# Designing a minibinder against PTS glucose transporter subunit IIA

The target is PTS glucose transporter subunit IIA from Actinomycetes.

Target sequence: MTVRVTAPLAGRVAPLSTVPDSVFAEQMLGSGVAIEPAAGRLDVVAPIPGSIAKLHPHAFVVVGDDGAGVLVHLGIDTVELGGTAFEVHAAEGDAVAAGDTVVTMDADVVRERGLPAVCPVVLMESEPDGTAEHAAGEVRPGDPLFTWDG

Starting binder sequence: MSEEELKELLYVVFRKEFEEKLGEFPDENIERMLEKHMKRIESKLDEGIDEETKEKIIKILEKYPEVRERVIKYFEEEQ

A model of the two together, with the target as the first chain:
Amino acid sequence: MTVRVTAPLAGRVAPLSTVPDSVFAEQMLGSGVAIEPAAGRLDVVAPIPGSIAKLHPHAFVVVGDDGAGVLVHLGIDTVELGGTAFEVHAAEGDAVAAGDTVVTMDADVVRERGLPAVCPVVLMESEPDGTAEHAAGEVRPGDPLFTWDG
Amino acid sequence: MSEEELKELLYVVFRKEFEEKLGEFPDENIERMLEKHMKRIESKLDEGIDEETKEKIIKILEKYPEVRERVIKYFEEEQ
């Protein structure tokens, strides 16, 4: 069964290895890509259909019907912002379709606070380098981002 | 230190990193992921841990200097 992950926000795709956080860069939380977000306030949407298993202003996990979990982490060290720069539009336990808005992120506020705005998007069950068909360049919400053959 | 003490130190650090990334803990999905990651590390320790994996572990420990120093010493004494 192939899980197809779509871009949760607008921006430019970058390899996880370039993320300035060793946990993400070394794929400790799974394989995937990062997205350097576009400027301004961005809708951050569910990257797969499923249910919201974990939701914080700066990060959320959607678990699909087959048990695959996709983590979307908005910026680096952004837990330190205490919710500043983010608006939450969903709740844990909510059923979502791919493309449903979960959080609004103000990438400019993150950058103004001196934190990296880059957003890892990882398949939590995957081994290092276990995802494929990585998008390159610019993406918009809903564009194909990567796949995983679980 | 023993291999079991190494595993416990790594577990504590990885759990802390997961909490910093994902917020509140415990969470069933995060605990499953952490357990899976720890089993992979344990397997590599049993096989004879390679230099690439040692380097990755040491990088992850960069914010935990006392743990990092102990782990580096463990890897040096393994040789």

All structures and binding outcomes here are predicted by computation, not measured.

## Helix 2, the loop before it and the flanking helices

Q: Step 1 is R40K, in helix 2, where binder R40 only grazes target P128. What does it do to affinity?

A: It raises predicted affinity greatly, and the variant becomes the incumbent, the design that later steps build on. K40 forms a salt bridge with target E127, probably the source of the gain, although contacts also shift elsewhere.

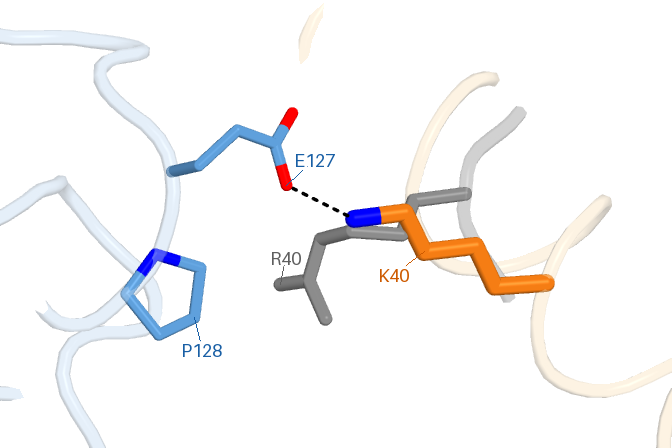
R40K beside target E127 and P128, with the old side chain gray, the new one orange and target residues blue. Here and below, any dashes link polar atoms that lie close in one sampled model; the text counts only contacts that most of the models share.

Q: Step 2 pairs D27Y in the loop with K56R in helix 3. Binder D27 forms a salt bridge with target K54, and binder K56 brushes target E26. What happens to binding?

A: It is predicted to fall sharply. R56 gains a salt bridge to target E26, but Y27 makes no lasting contact, and binder E62 loses its hydrogen bond to target S22. The new bridge apparently cannot cover the losses.

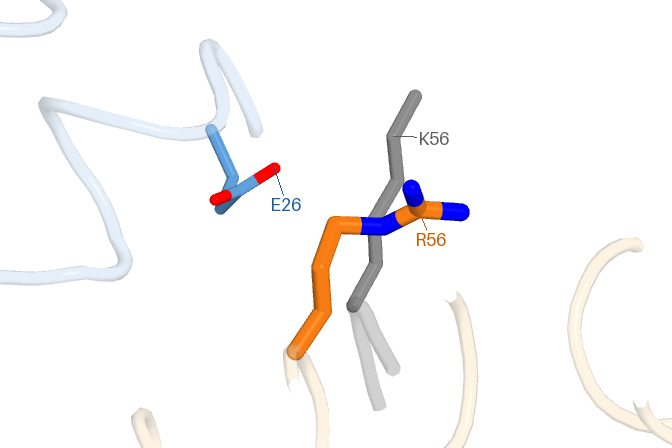
K56R beside target E26.

Q: Step 3 combines L22P and E24N. In helix 1, binder L22 packs against target L71 and M124 and makes a backbone hydrogen bond to target H56. In the loop, binder E24 lies near the similarly charged target E92. How does the variant fare against the incumbent?

A: It fares far worse in the prediction, which finds no reliable binding position. Proline may distort the end of helix 1, though the two replacements are not separated here.

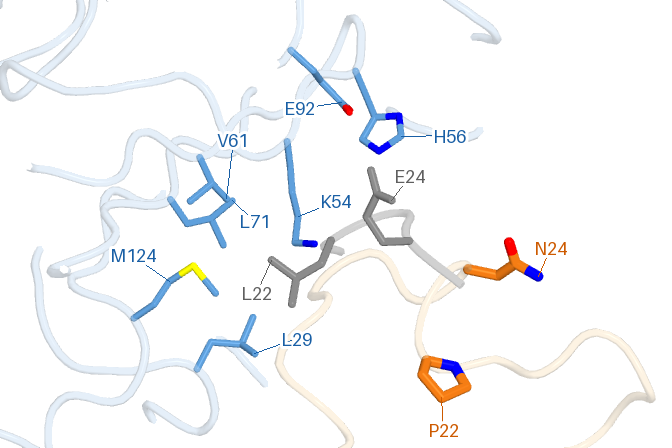
L22P and E24N laid onto the incumbent's pose, with target L29, K54, H56, V61, L71, E92 and M124.

Q: Step 4 is I30E, in helix 2, where binder I30 has no consistent target contact. Does it make a better or a worse binder?

A: Neither; predicted binding stays comparable, and the incumbent stands. E30 bridges to target K54 and rests against target M124, but binder R32 loses its salt bridge to target E125. Gains and losses seem to cancel.

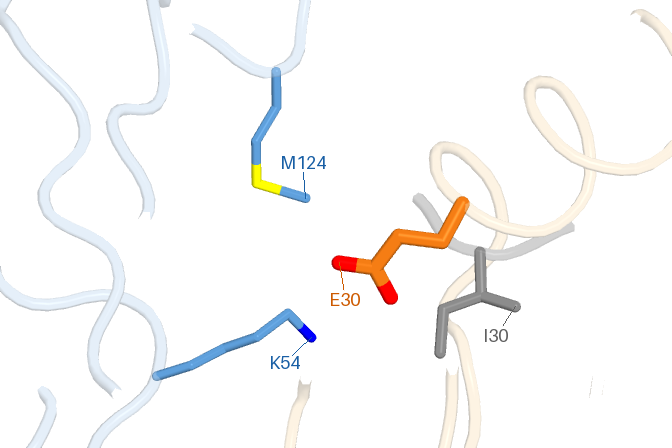
I30E with target K54 and M124.

Q: Step 5 joins M33F in helix 2 with E62Y in helix 3. Binder M33 lies against target L29 and E125, and binder E62 hydrogen-bonds to target S22. What is the effect on affinity?

A: Predicted affinity drops steeply, and no dependable pose emerges. A rigid ring may crowd position 33, or tyrosine may disrupt the hydrogen bond; either replacement could be responsible.

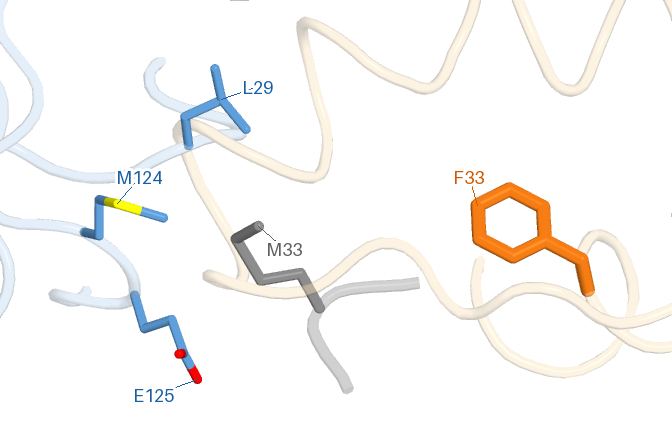
M33F laid onto the incumbent's pose, with target L29, M124 and E125.

## Around the end of helix 1

Q: Step 6 is E20S, in helix 1, where binder E20 just reaches target H58. Does the variant outperform the incumbent?

A: No, it is predicted to underperform. S20 only skims target H58, H73 and V79, and these faint contacts do not explain the decline.

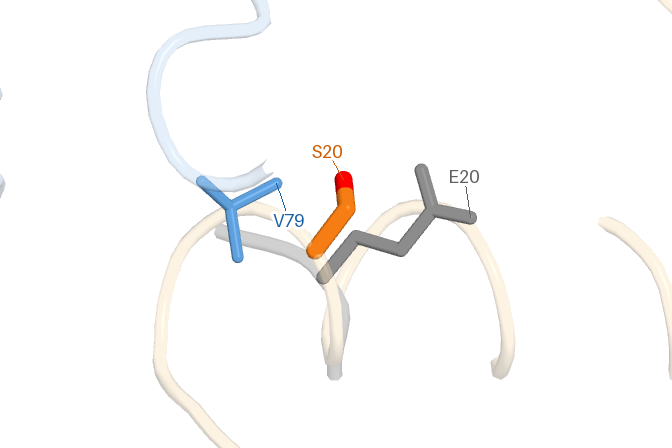
E20S near target V79.

Q: Step 7 is E24R, in the loop, where binder E24 sits near the negative charge of target E92. What does it do to affinity?

A: Nothing meaningful; computed affinity holds steady, and the replacement is not kept. R24 removes the like-charge pairing but finds no stable partner, suggesting that this repulsion costs little.

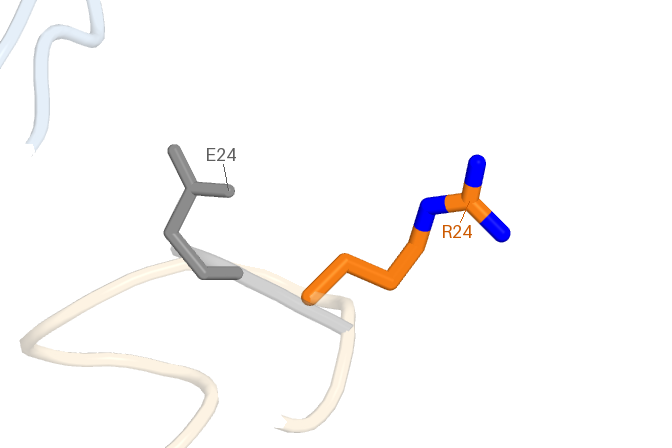
E24R with the old binder laid onto the new pose and no target residue close enough to draw.

Q: Step 8 combines L22V with I60R in helix 3. Binder L22 contacts target H56, L71 and M124, and binder I60 rests on target M28. What happens to binding?

A: It is expected to go down a long way. V22 keeps only target L71. R60 bridges to target E26, while binder K59 loses its own bridge there. Shorter valine may underfill its site, and arginine may simply displace an existing partner.

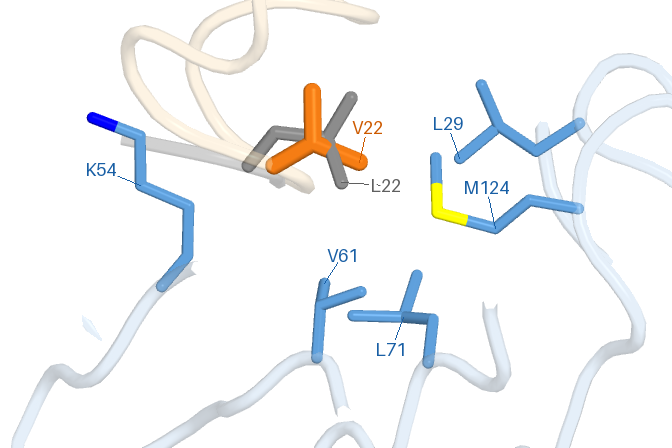
L22V among target L29, K54, V61, L71 and M124.

## The contact faces of the three helices

Q: Step 9 makes N29M and M33I in helix 2. Binder N29 lightly touches target E125, and binder M33 packs against target L29 and E125. How does the variant fare?

A: It fares better in the prediction and becomes the incumbent. M29 packs against target M124, I33 keeps both of methionine's partners, and binder I60 gains contact with target S22, V23 and E26. Added nonpolar packing plausibly helps, but neither replacement can take sole credit.

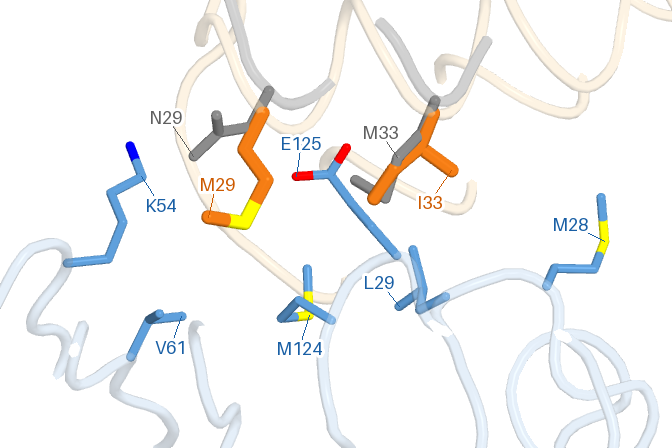
N29M and M33I with target M28, L29, K54, V61, M124 and E125.

Q: Step 10 makes K59H and E62L in helix 3. Binder K59 and E62 both hydrogen-bond with target S22, and K59 also forms a salt bridge with target E26. Is the result a better or a worse binder?

A: A much worse binder, as modelled. H59 hydrogen-bonds to target S22 but lacks the bridge, L62 has no regular partner, and binder K63 loses a bridge to target D21. This acidic patch probably needs positive charge opposite it.

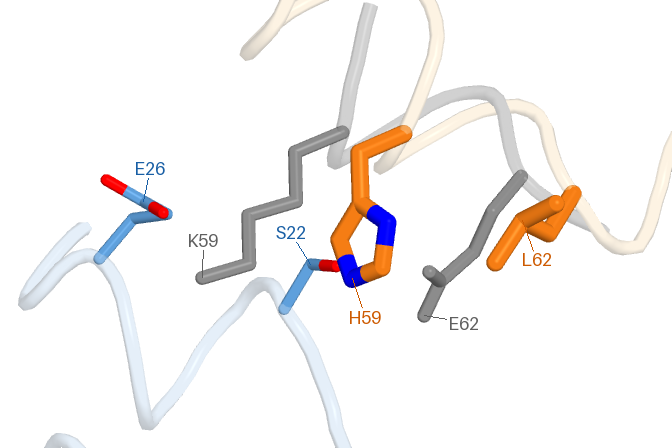
K59H and E62L with target S22 and E26.

Q: Step 11 is K21R, in helix 1. Binder K21 bridges to target D21 while lying against target V23, F24, L29 and H73. What is the effect on affinity?

A: Predicted affinity falls. R21 keeps the bridge and makes a backbone hydrogen bond to target H73, but stops packing against target L29 and H73. Lysine's slimmer tip may suit this partly nonpolar site better.

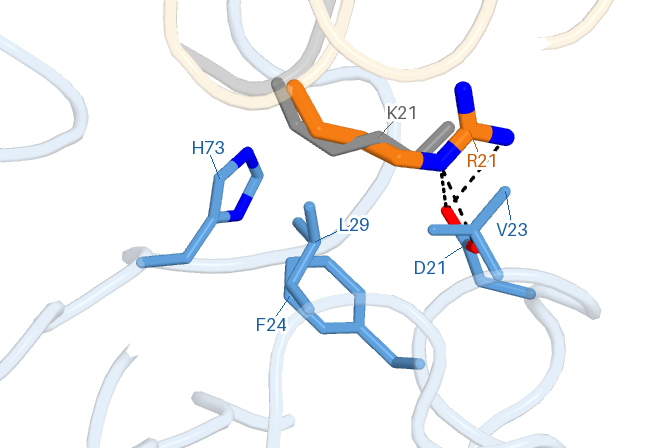
K21R among target D21, V23, F24, L29 and H73.

Q: Step 12 combines E17A and E20S in helix 1 with I30E. Binder E17 touches target V23 close to target D21, binder E20 now lies near target D77, and binder I30 has no settled contact. Does the variant outperform the incumbent?

A: Yes, it is predicted to outperform, and all three replacements carry forward. A17 grazes target V23, S20 grazes target V79, and E30 makes no lasting contact. Binder K21 gains backbone hydrogen bonds to target H58 and H73 while losing some packing.

Less repulsion from the target's aspartates is a plausible reason. On the earlier incumbent, however, E20S alone is unfavorable and I30E alone neutral, so the gain may depend on E17A, the combination or the changed background.

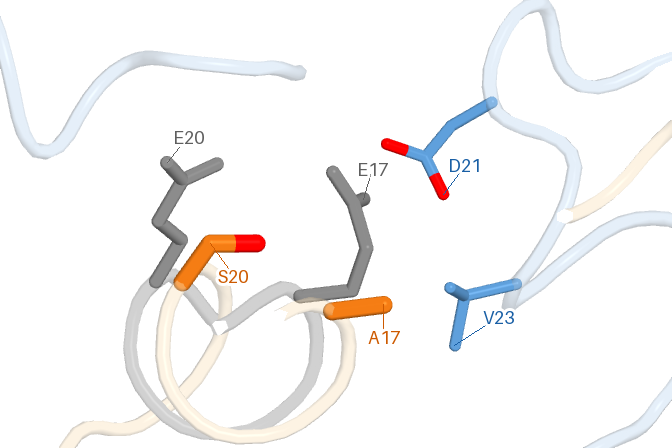
E17A and E20S with target D21 and V23.

## Around target M28, L29 and M124

Q: Step 13 is F25M, in the loop, where binder F25 rests on target L29 and M124. What does it do to affinity?

A: It lowers predicted affinity. M25 merely brushes target K54, and binder P26 loses contact with target A53. The ring probably seats the loop on this nonpolar surface better than a flexible chain does.

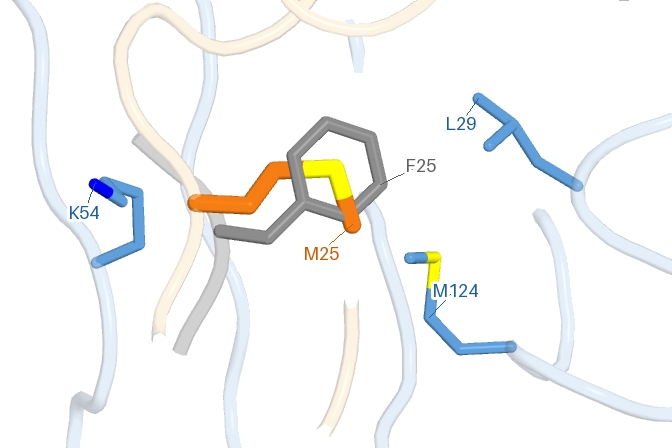
F25M with target L29, K54 and M124.

Q: Step 14 is H37R, in helix 2. Binder H37 packs against target M28 and hydrogen-bonds to its backbone. What happens to binding?

A: It is predicted to fall sharply. R37 keeps both interactions and adds a hydrogen bond to the backbone of target S126 and a bridge to target E127. Its own contacts do not explain the loss. Binder K21 loses its backbone hydrogen bonds, so the longer side chain may disturb the fit elsewhere.

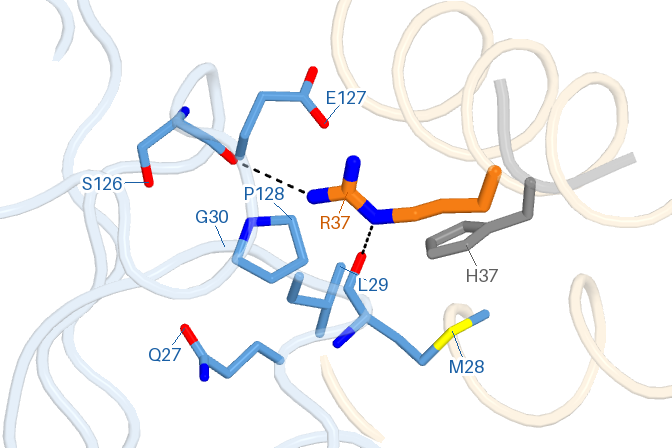
H37R with target Q27, M28, L29, G30, S126, E127 and P128.

Q: Step 15 pairs H37K with K59Y. Binder H37 holds target M28, and binder K59 engages target S22 and E26. How does the variant fare?

A: It fares far worse in the prediction. K37 bonds instead to the backbone of target M124 and S126, and Y59 touches target E26 without a bridge. The binder shifts, and its F14 and F18 leave target M28. Both original residues may help set the pose.

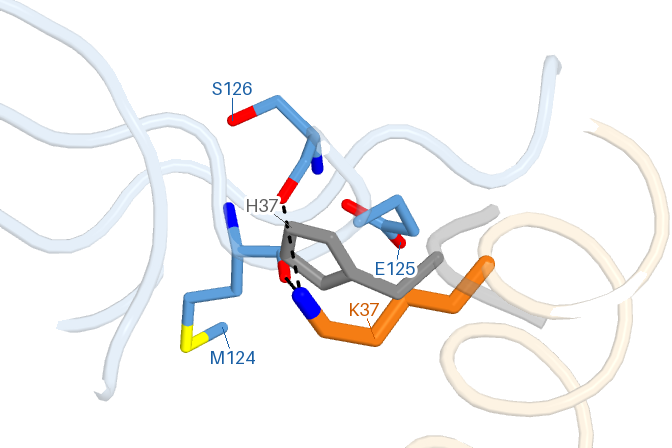
H37K with target M124, E125 and S126, the old binder laid onto the new pose.

Q: Step 16 makes F14Y, R32Y and K56G, one in each helix. Binder F14 lies on target M28, binder R32 bridges to target E125, and binder K56 grazes target E26. Is this a better or a worse binder?

A: A far worse one, by prediction. The pose moves: Y14 meets target L29 and hydrogen-bonds to the backbone of target M124, Y32 touches target G67, and G56 has no stable contact. Binder F18 loses target V23, M28 and L29. Displaced nonpolar packing and the missing bridge probably matter, but no single replacement can be blamed.

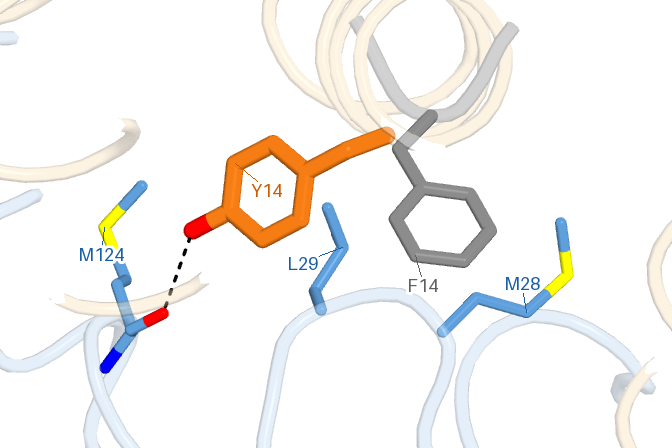
F14Y with target M28, L29 and M124, the old binder laid onto the new pose.

Q: Step 17 pairs P26L in the loop with I33M. Binder P26 sits against target A53 and V61, and binder I33 against target L29 and E125. Does the variant outperform the incumbent?

A: No, it is expected to underperform. L26 only skims target K54, while M33 keeps isoleucine's partners and adds target M124. Losing proline's packing and stiffness may be the cost, though the return to methionine could contribute.

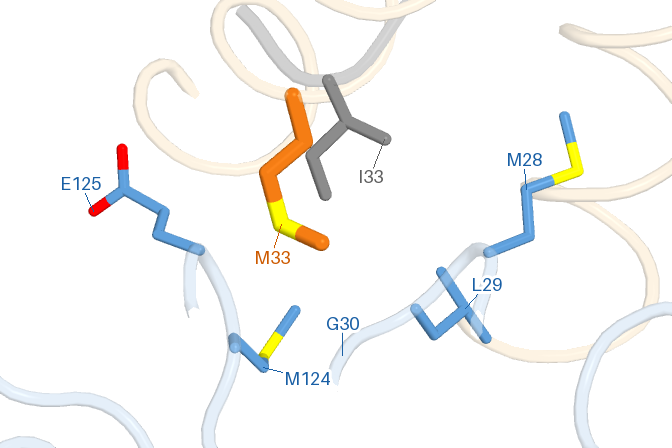
I33M with target M28, L29, G30, M124 and E125.

## The whole interface

The best design comes from step 12. It carries E17A, E20S, N29M, I30E, M33I and R40K, and is predicted to bind far better than the starting binder.

Final sequence: MSEEELKELLYVVFRKAFESKLGEFPDEMEERILEKHMKKIESKLDEGIDEETKEKIIKILEKYPEVRERVIKYFEEEQ

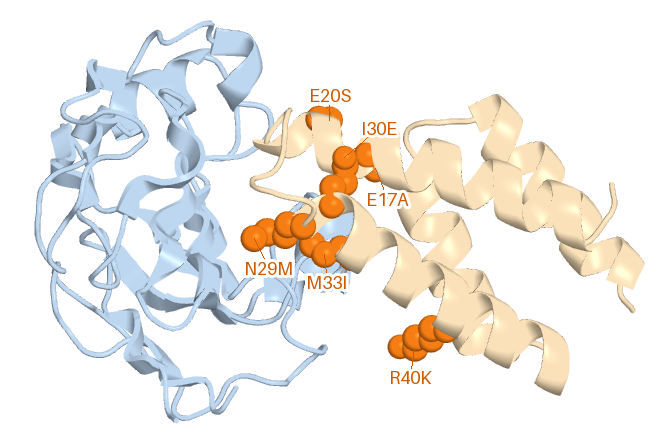
The final complex, with the target pale blue, the binder pale orange and side chains that differ from the start as orange spheres.

The predictions favor nonpolar cover for target V23, M28, L29 and M124, supplied by binder F14, F18, F25, M29, I33 and I60. Binder L22 and P26 extend it over target A53, V61 and L71. Single replacements support phenylalanine over methionine at binder position 25, lysine over arginine at 21, and histidine over arginine at 37.

Around this core, they favor positive side chains facing the target's acids: binder K21 at target D21, binder R32 at target E125, and binder K59 at target E26, with binder E62 hydrogen-bonding to target S22 nearby. Lysine is also preferred at binder position 40, although in the final model it is binder K36 that bridges to target E127. Small, neutral residues at binder positions 17 and 20 have support only as part of a combination.

The predictions disfavor variants that thin the packing at binder positions 22, 25 and 26, give up established salt bridges without adequate compensation, or pull the binder's phenylalanines off target M28. Extra polar contacts are no assurance of better predicted binding when the surrounding fit changes.